Client: How does a binder grip a site where exposed aromatic rings and a methionine lie among acidic and basic side chains? My target is the phage protein GP46, from Bacteroidota, and I start from an 84-residue helical minibinder.

Target sequence: MRYLVIDAAMSGTGIRNKYEGGYINPEDLSLSLAIRQRLNAWLSKYENEHYNNFADDNIINELDQEGKEIALMIKSELMVVKIEYFSDARLTTEII

Starting binder: SKRERLLEKIIKRVLGGAKGKERKKKEKKLVPILISLAKIDIKRAIEQVDQLEERGSPKNIKAIRELLLDAKAFLQVAERILSQ

Folding the sequences together gives this model.
Amino acid sequence: MRYLVIDAAMSGTGIRNKYEGGYINPEDLSLSLAIRQRLNAWLSKYENEHYNNFADDNIINELDQEGKEIALMIKSELMVVKIEYFSDARLTTEII
Amino acid sequence: SKRERLLEKIIKRVLGGAKGKERKKKEKKLVPILISLAKIDIKRAIEQVDQLEERGSPKNIKAIRELLLDAKAFLQVAERILSQ
């Protein structure tokens, strides 16, 4: 059983090991191109908000909702995983 | 190092090629960004400490140290800017 966390760390891949540490390349998980493309676009948008100091609550709410949607897609595709979502903007964790 | 490259990326993105008064204005914008990044790294490090108590995995110790070193570096740059 894998334990994963989805987050938008500026130097990360979007996916990290919960207990072992370190970021995982989505290609190494055999994730579909659709998920990988969506994850990369989301990371880019979230990074822009790091530079904006997370000043727009509406944009952050939309980005965190999208991050949770991506986490659900990853969970559905991998099947035998536990996934949490970590919001860089809110410093909060949710179980997916 | 990966930490040095991340700092260079952040500094370049916020300061660009600005000089003089424009650079000082942008340096003040950089301070809250660095503080935010440090808070995030510290939060992640605390979570991984809690995971060690739960599972006792030695692999997390190295990751915790790197998170704390990242946070320290961000705060050191912020302090230098604020002391100018």

Consultant: It has to cover the greasy groups without burying unpaired charges. Every structure and outcome here is computed, and nothing is measured. Each step is compared with the parent, meaning the best design so far.

Client: In helix 2, binder Leu37 rests on target Met10, and binder Lys43 on target Phe86 and Leu91. If the parent acquires L37F+K43R, which way does binding move?

Consultant: Downward, by the prediction. Phe37 reaches target His50 as well as Met10, while Arg43 keeps target Phe86 and hydrogen-bonds to the Leu91 backbone. These contacts don't explain the drop, and neither mutation can be singled out.

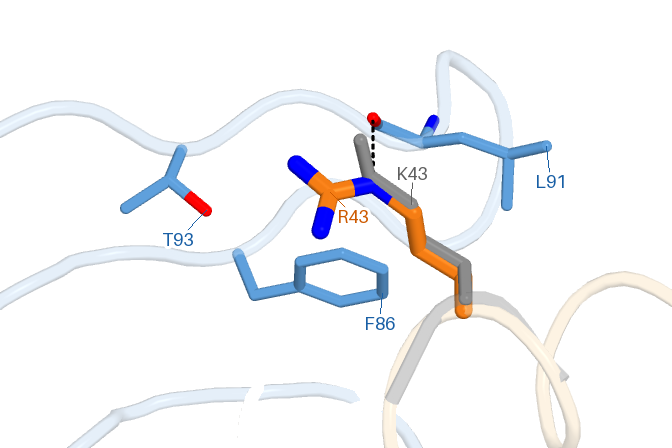
K43R beside target Phe86, Leu91 and Thr93, with the old side chain gray, the new one orange and target residues blue. These views use one predicted model apiece and draw its polar contacts as dashes; the discussion ignores those that don't recur across predictions.

Client: Binder Ile33, also in helix 2, lies against target Tyr51 and makes a backbone hydrogen bond to Asn53. Is it correct that I33L outperforms the parent?

Consultant: No, predicted performance is on par, so Ile33 stays. Leucine covers target His50 and Tyr51 but loses the hydrogen bond. Either isomer seems to supply enough hydrocarbon for this patch.

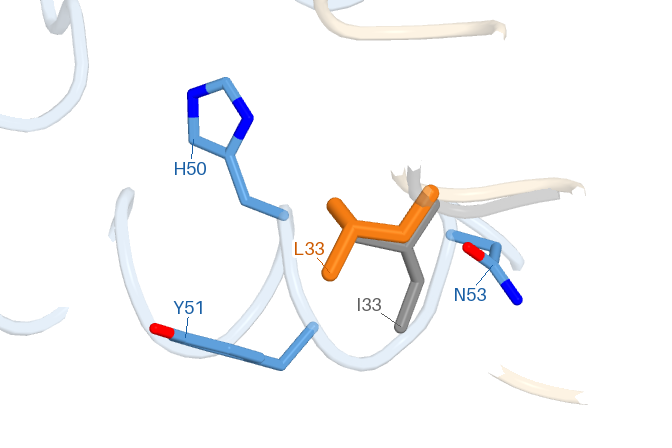
I33L near target His50, Tyr51 and Asn53.

Client: Binder Leu37 covers target Met10, while binder Glu47, further along helix 2, touches target Phe86 and hydrogen-bonds to Thr93. Is L37N+E47I likely to make the binder stickier?

Consultant: No, it is predicted to be far less sticky. The variant has no reliable placement, so its contacts are unknown. A polar amide may be a poor partner for methionine, but the second mutation could contribute too.

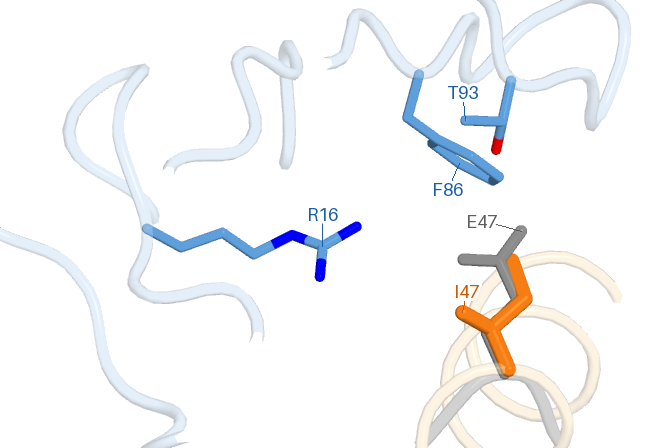
E47I laid onto the parent's pose, near target Arg16, Phe86 and Thr93.

Client: Binder Arg44 in helix 2 forms salt bridges with target Asp7 and Asp88 and touches Ala9, Arg16 and Phe86. Binder Arg55, in the following loop, leans on target Tyr19. What would you expect from R44N+R55F?

Consultant: Expect roughly unchanged binding. Asn44 hydrogen-bonds to target Arg16, and Phe55 still meets target Tyr19. Losing the salt bridges may be offset by ending the repulsion between two nearby arginines. The parent stays.

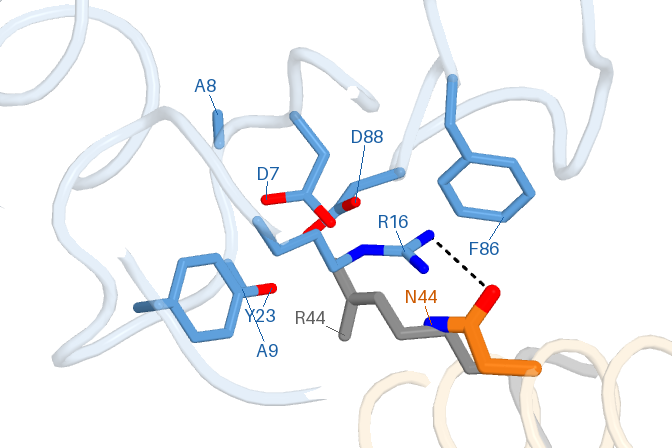
R44N among target Asp7, Ala9, Arg16, Tyr23, Phe86 and Asp88.

Client: Binder Lys43 lies across target Phe86 and Leu91, and binder Gln51, late in helix 2, against target Lys18 and Tyr19. Does K43A+Q51R make a better or worse binder?

Consultant: Neither; it is modelled as comparable. Ala43 only grazes its old partners. Arg51 keeps the glutamine's contacts and pairs with target Glu84, but sits near the positive charge of target Lys18. Gains and costs may cancel.

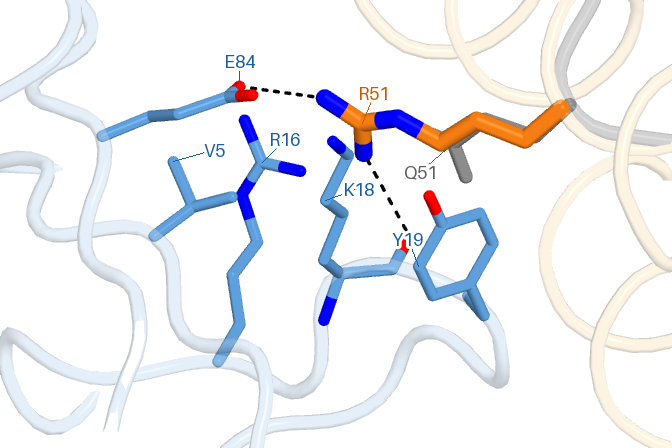
Q51R with target Val5, Arg16, Lys18, Tyr19 and Glu84.

Client: Binder Glu54 ends helix 2 with a hydrogen bond to target Tyr19. Does E54I bind more poorly than the parent, as my colleague thinks?

Consultant: No, predicted binding is comparable. Ile54 makes no lasting contact, suggesting that the hydrogen bond is worth little, perhaps because water can replace it. The starting design remains the parent.

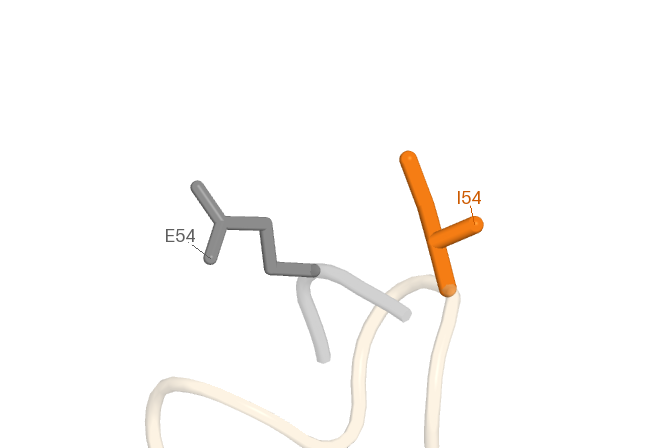
E54I with the parent laid onto the new pose and no target residue close enough to draw.

Client: Binder Ala63, in helix 3, just brushes target Gly21. Suppose the parent acquires A63F: where does binding go?

Consultant: Upward, the prediction says, and this becomes the parent. The ring settles against target Arg16, Gly21, Gly22 and Tyr23. Glycines leave their backbone exposed, so phenylalanine probably covers a surface that a methyl group can hardly reach. Elsewhere, binder Leu6 meets target Met10, and binder Gln48 hydrogen-bonds to the target Lys18 backbone.

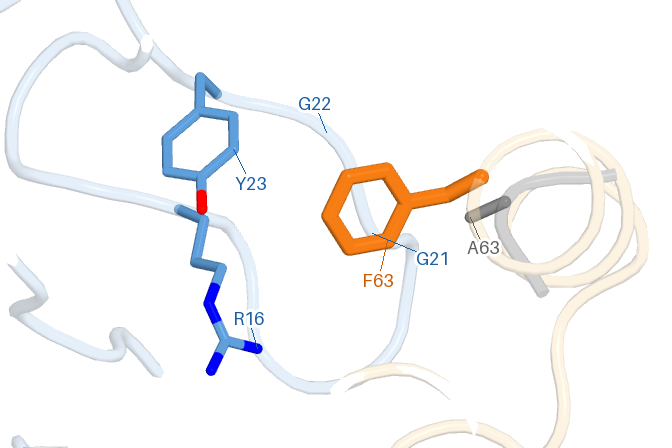
A63F beside target Arg16, Gly21, Gly22 and Tyr23.

Client: Binder Glu47 still contacts target Phe86 and Thr93, and binder Gln51 target Lys18 and Tyr19. Is it fair to say E47D+Q51A outperforms the new parent?

Consultant: Yes, it is predicted to, and both mutations carry forward. Asp47 scarcely reaches its old partners, and Ala51 keeps only target Tyr19, so added contact is not the explanation. Shorter side chains may cost less to immobilize or strip of water, and alanine favors helices, but neither mutation can claim the gain alone.

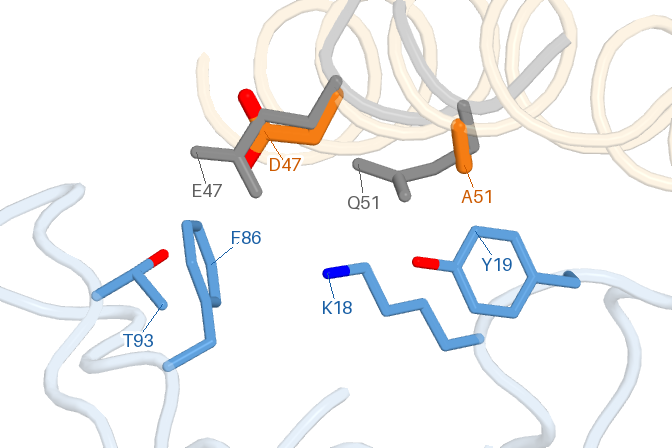
E47D+Q51A with target Lys18, Tyr19, Phe86 and Thr93.

Client: Binder Lys59, early in helix 3, grazes target Glu20. Is K59T likely to be stickier?

Consultant: No, computed binding is about unchanged, so it is not kept. Thr59 hydrogen-bonds to both the backbone and side chain of target Glu20. Such bonds may merely replace those each group makes with water.

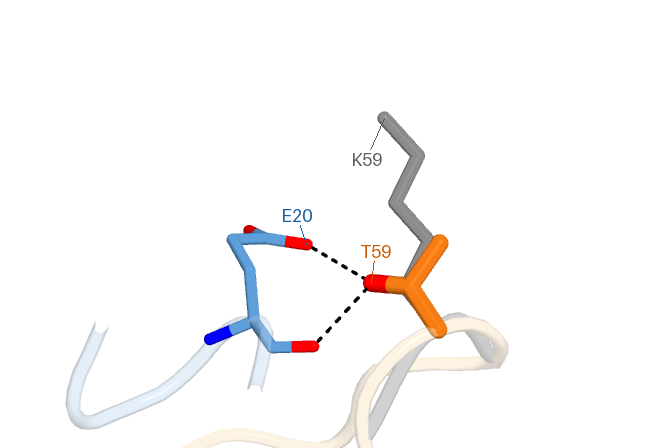
K59T beside target Glu20.

Client: Binder Asp70, in helix 3, has no persistent contact with the target. What do you expect of D70E?

Consultant: Expect much the same binding. The longer acid reaches target Ser11 with a hydrogen bond, while binder Leu6 loses its hold on target Met10 and Ser11. That looks like an exchange of minor contacts.

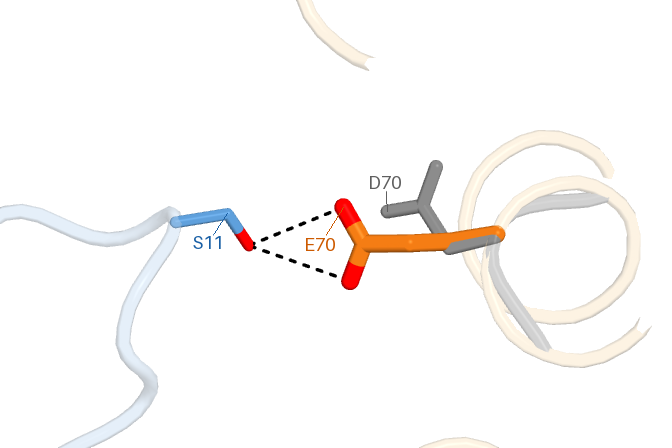
D70E beside target Ser11.

Client: With binder Ile33 against target Tyr51 and binder Asp70 still unengaged, is I33W+D70N a better or worse binder?

Consultant: A worse one, by prediction. Trp33 stays on target Tyr51 and Asn70 skims target Ser11, but binder Ile40 loses target Phe54. The bulky indole may disturb the seating of helix 2, though its effect is not isolated.

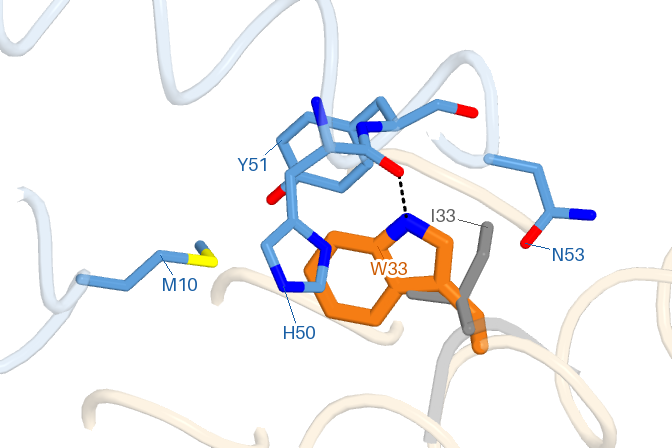
I33W near target Met10, His50, Tyr51 and Asn53.

Client: Binder Leu6, in helix 1, touches target Met10 and Ser11. My colleague thinks L6S binds more poorly. Is that so?

Consultant: No, it is modelled as comparable. Ser6 hardly reaches target Ser11, and binder Ile10 loses target Met10. The salt bridge to target Glu47 passes from binder Lys9 to Arg13. Helix 1 apparently can rearrange these contacts at little cost.

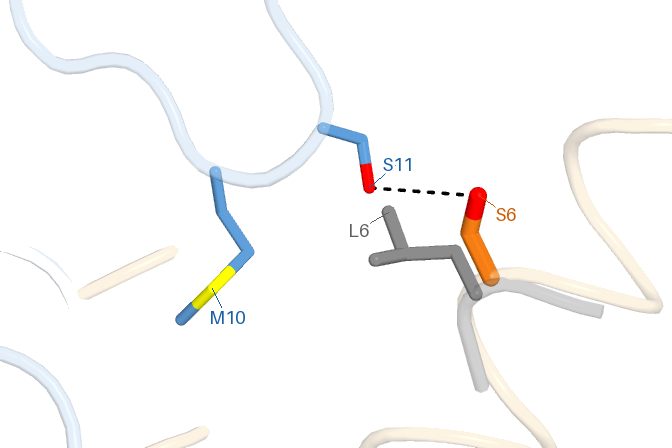
L6S with target Met10 and Ser11.

Client: Binder Asp47 skims target Phe86 and Thr93. Binder Asn60, in helix 3, touches target Tyr19 and Glu20, bonding backbone to backbone with the latter. Which way would D47Y+N60A move binding?

Consultant: Probably nowhere; the prediction stays flat. Tyr47 lies against target Phe86 and Thr93. Ala60 gives up target Tyr19 but keeps the backbone bond, which needs no particular side chain. Packing gained at one position may balance packing lost at the other.

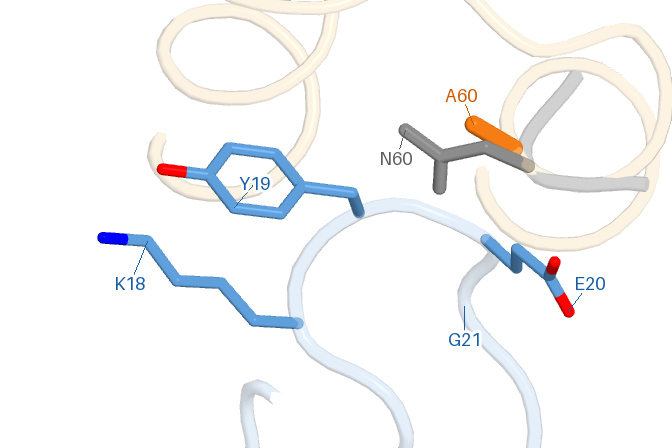
N60A near target Lys18, Tyr19, Glu20 and Gly21.

Client: Binder Pro32, in helix 2, makes glancing contact with target Asn53. Does P32L outperform the parent?

Consultant: No, the two are predicted to be on par. Leucine makes the same faint contact, so this position probably lies too far toward the rim for extra hydrocarbon to matter.

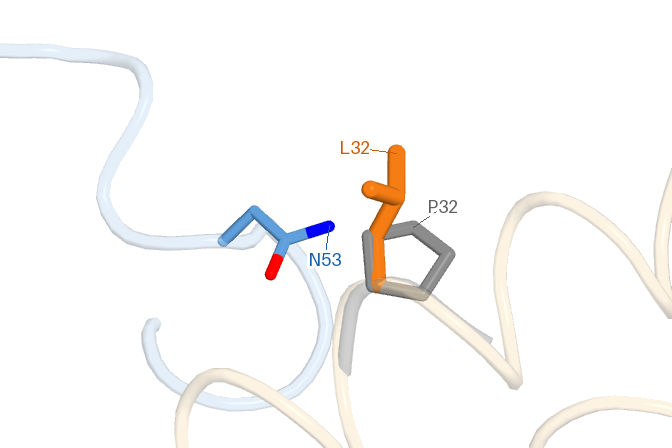
P32L beside target Asn53.

Client: Binder Ile10, in helix 1, rests on target Met10. Binder Arg44 pairs with target Asp7 and Asp88 and touches Ala9 and Arg16. Would I10W+R44N be stickier?

Consultant: No, far less sticky in the prediction, with no dependable bound arrangement to inspect. R44N is tolerated alongside R55F on the earlier parent, so I suspect that tryptophan crowds the interface at target Met10. The differing backgrounds leave that uncertain.

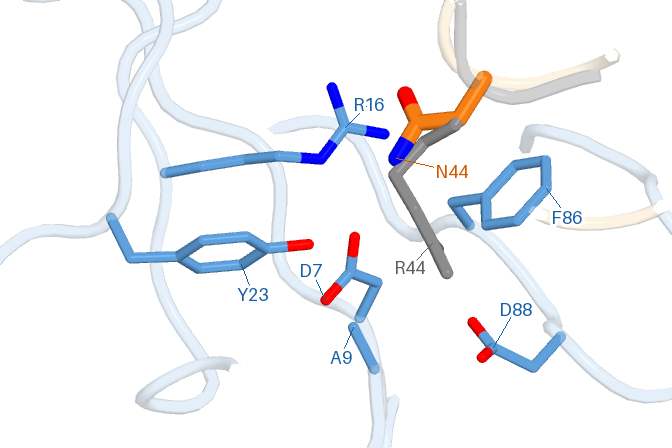
R44N laid onto the parent's pose, near target Asp7, Arg16, Phe86 and Asp88.

Client: Binder Val14, in helix 1, touches target Tyr51. What should I expect from V14L?

Consultant: Expect little change. Leu14 meets the same ring, as binder Ile10 now does too. A slightly larger aliphatic side chain seems to do the same job, and valine stays.

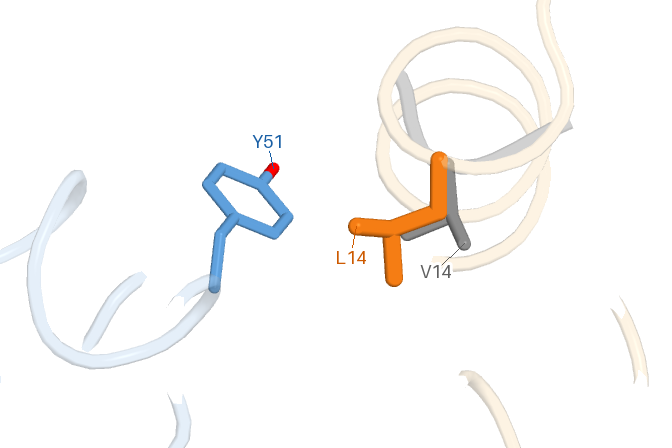
V14L beside target Tyr51.

Client: Binder Arg44 bridges target Asp7 and Asp88 beside Arg16, and binder Lys59 brushes target Glu20. Is R44M+K59E better or worse?

Consultant: Neither; computed binding stays comparable. Met44 lies against target Arg16 and Phe86, while Glu59 remains marginal. As with the earlier asparagine, relief from repulsion may compensate for the missing salt bridges, here helped by nonpolar contact.

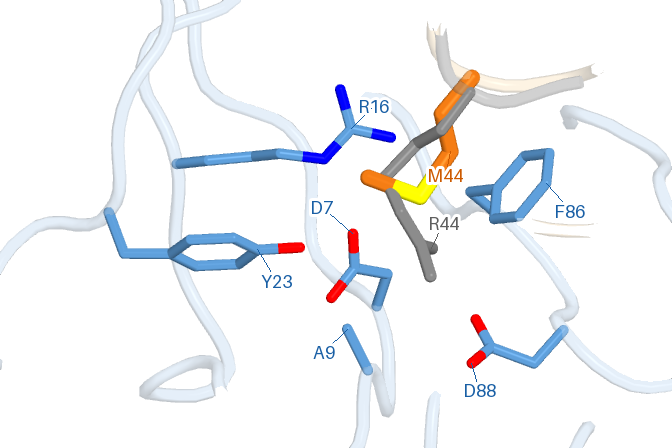
R44M among target Asp7, Ala9, Arg16, Tyr23, Phe86 and Asp88.

Client: Binder Val14 sits on target Tyr51, and binder Asn60 on target Tyr19 and Glu20. My colleague thinks V14T+N60R binds more poorly. Do you agree?

Consultant: Yes, and the predicted loss is large. Thr14 nearly loses target Tyr51. Arg60 keeps the backbone bond to target Glu20, and both touches target Tyr19 and hydrogen-bonds to its backbone. Binder Gln48 loses its bond to target Arg16. Swapping a methyl for a hydroxyl may weaken the aromatic contact, but the long, charged arginine could also be responsible.

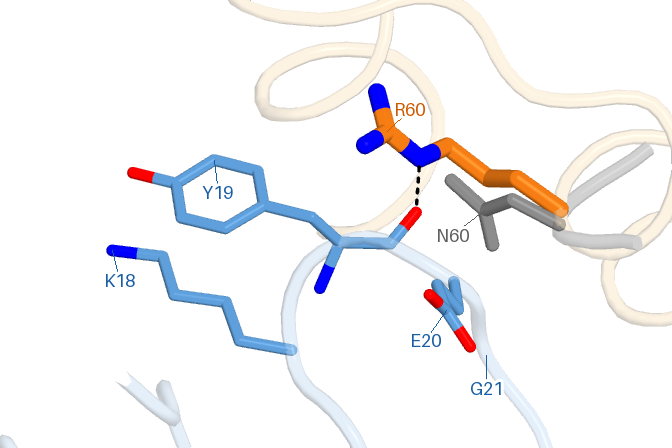
N60R near target Lys18, Tyr19, Glu20 and Gly21.

Client: Binder Lys9, in helix 1, pairs with target Glu47. Binder Gln48, in helix 2, hydrogen-bonds to target Arg16 and the Lys18 backbone. Where would K9P+Q48R take binding?

Consultant: Downward, according to the prediction. Pro9 loses the salt bridge and only skims target Tyr51, while Arg48 trades its hydrogen bonds for a like charge near target Arg16. Proline may distort the helix and the arginines may repel; either could explain the loss.

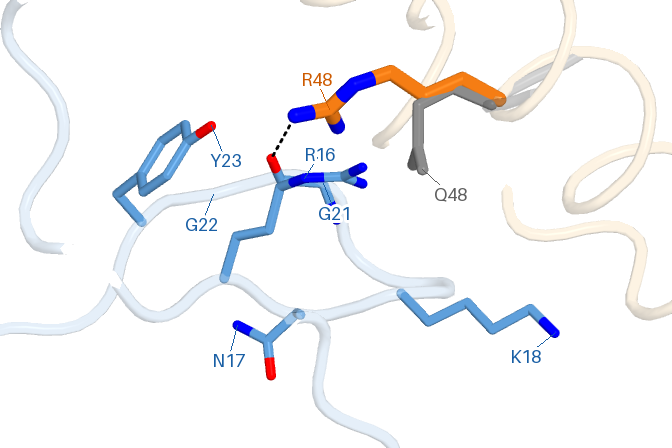
Q48R with target Arg16, Asn17, Lys18, Gly21, Gly22 and Tyr23.

Client: Which design is best overall?

Consultant: The one carrying E47D+Q51A+A63F. It is predicted to bind far better than the start, with a confidently modelled interface.

Final binder: SKRERLLEKIIKRVLGGAKGKERKKKEKKLVPILISLAKIDIKRAIDQVDALEERGSPKNIKFIRELLLDAKAFLQVAERILSQ

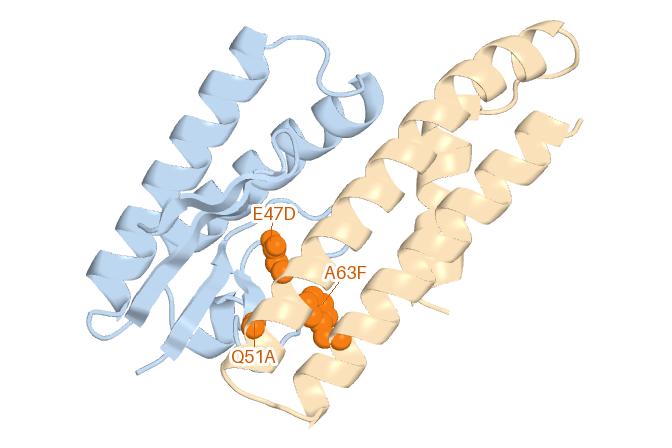
The final complex, with the target pale blue, the binder pale orange and the side chains changed by E47D+Q51A+A63F as orange spheres.

Client: So what does this target want from a binder?

Consultant: The predictions favor phenylalanine at binder position 63, covering target Gly21 and Gly22 along with Arg16 and Tyr23. That is the only gain traced to a single mutation. They also favor short side chains at binder positions 47 and 51, as a pair.

Medium-sized aliphatic residues at binder positions 10, 14, 33 and 37 cover target Met10, His50 and Tyr51, while binder Ile40 covers target Phe54 and Leu91. Leucine serves about equally at positions 14 and 33. Variants with aromatic or polar replacements in that first group all fare worse, although each carries another mutation.

Binder position 48 seems suited to a neutral hydrogen-bonding side chain facing target Arg16. The predictions argue against combining a positive charge there with proline in helix 1. The salt bridges of binder Arg44 appear replaceable, and hydrogen bonds from binder positions 54, 59 and 70 make little difference. Overall, they favor well-fitted nonpolar contact over adding polar bonds at the rim.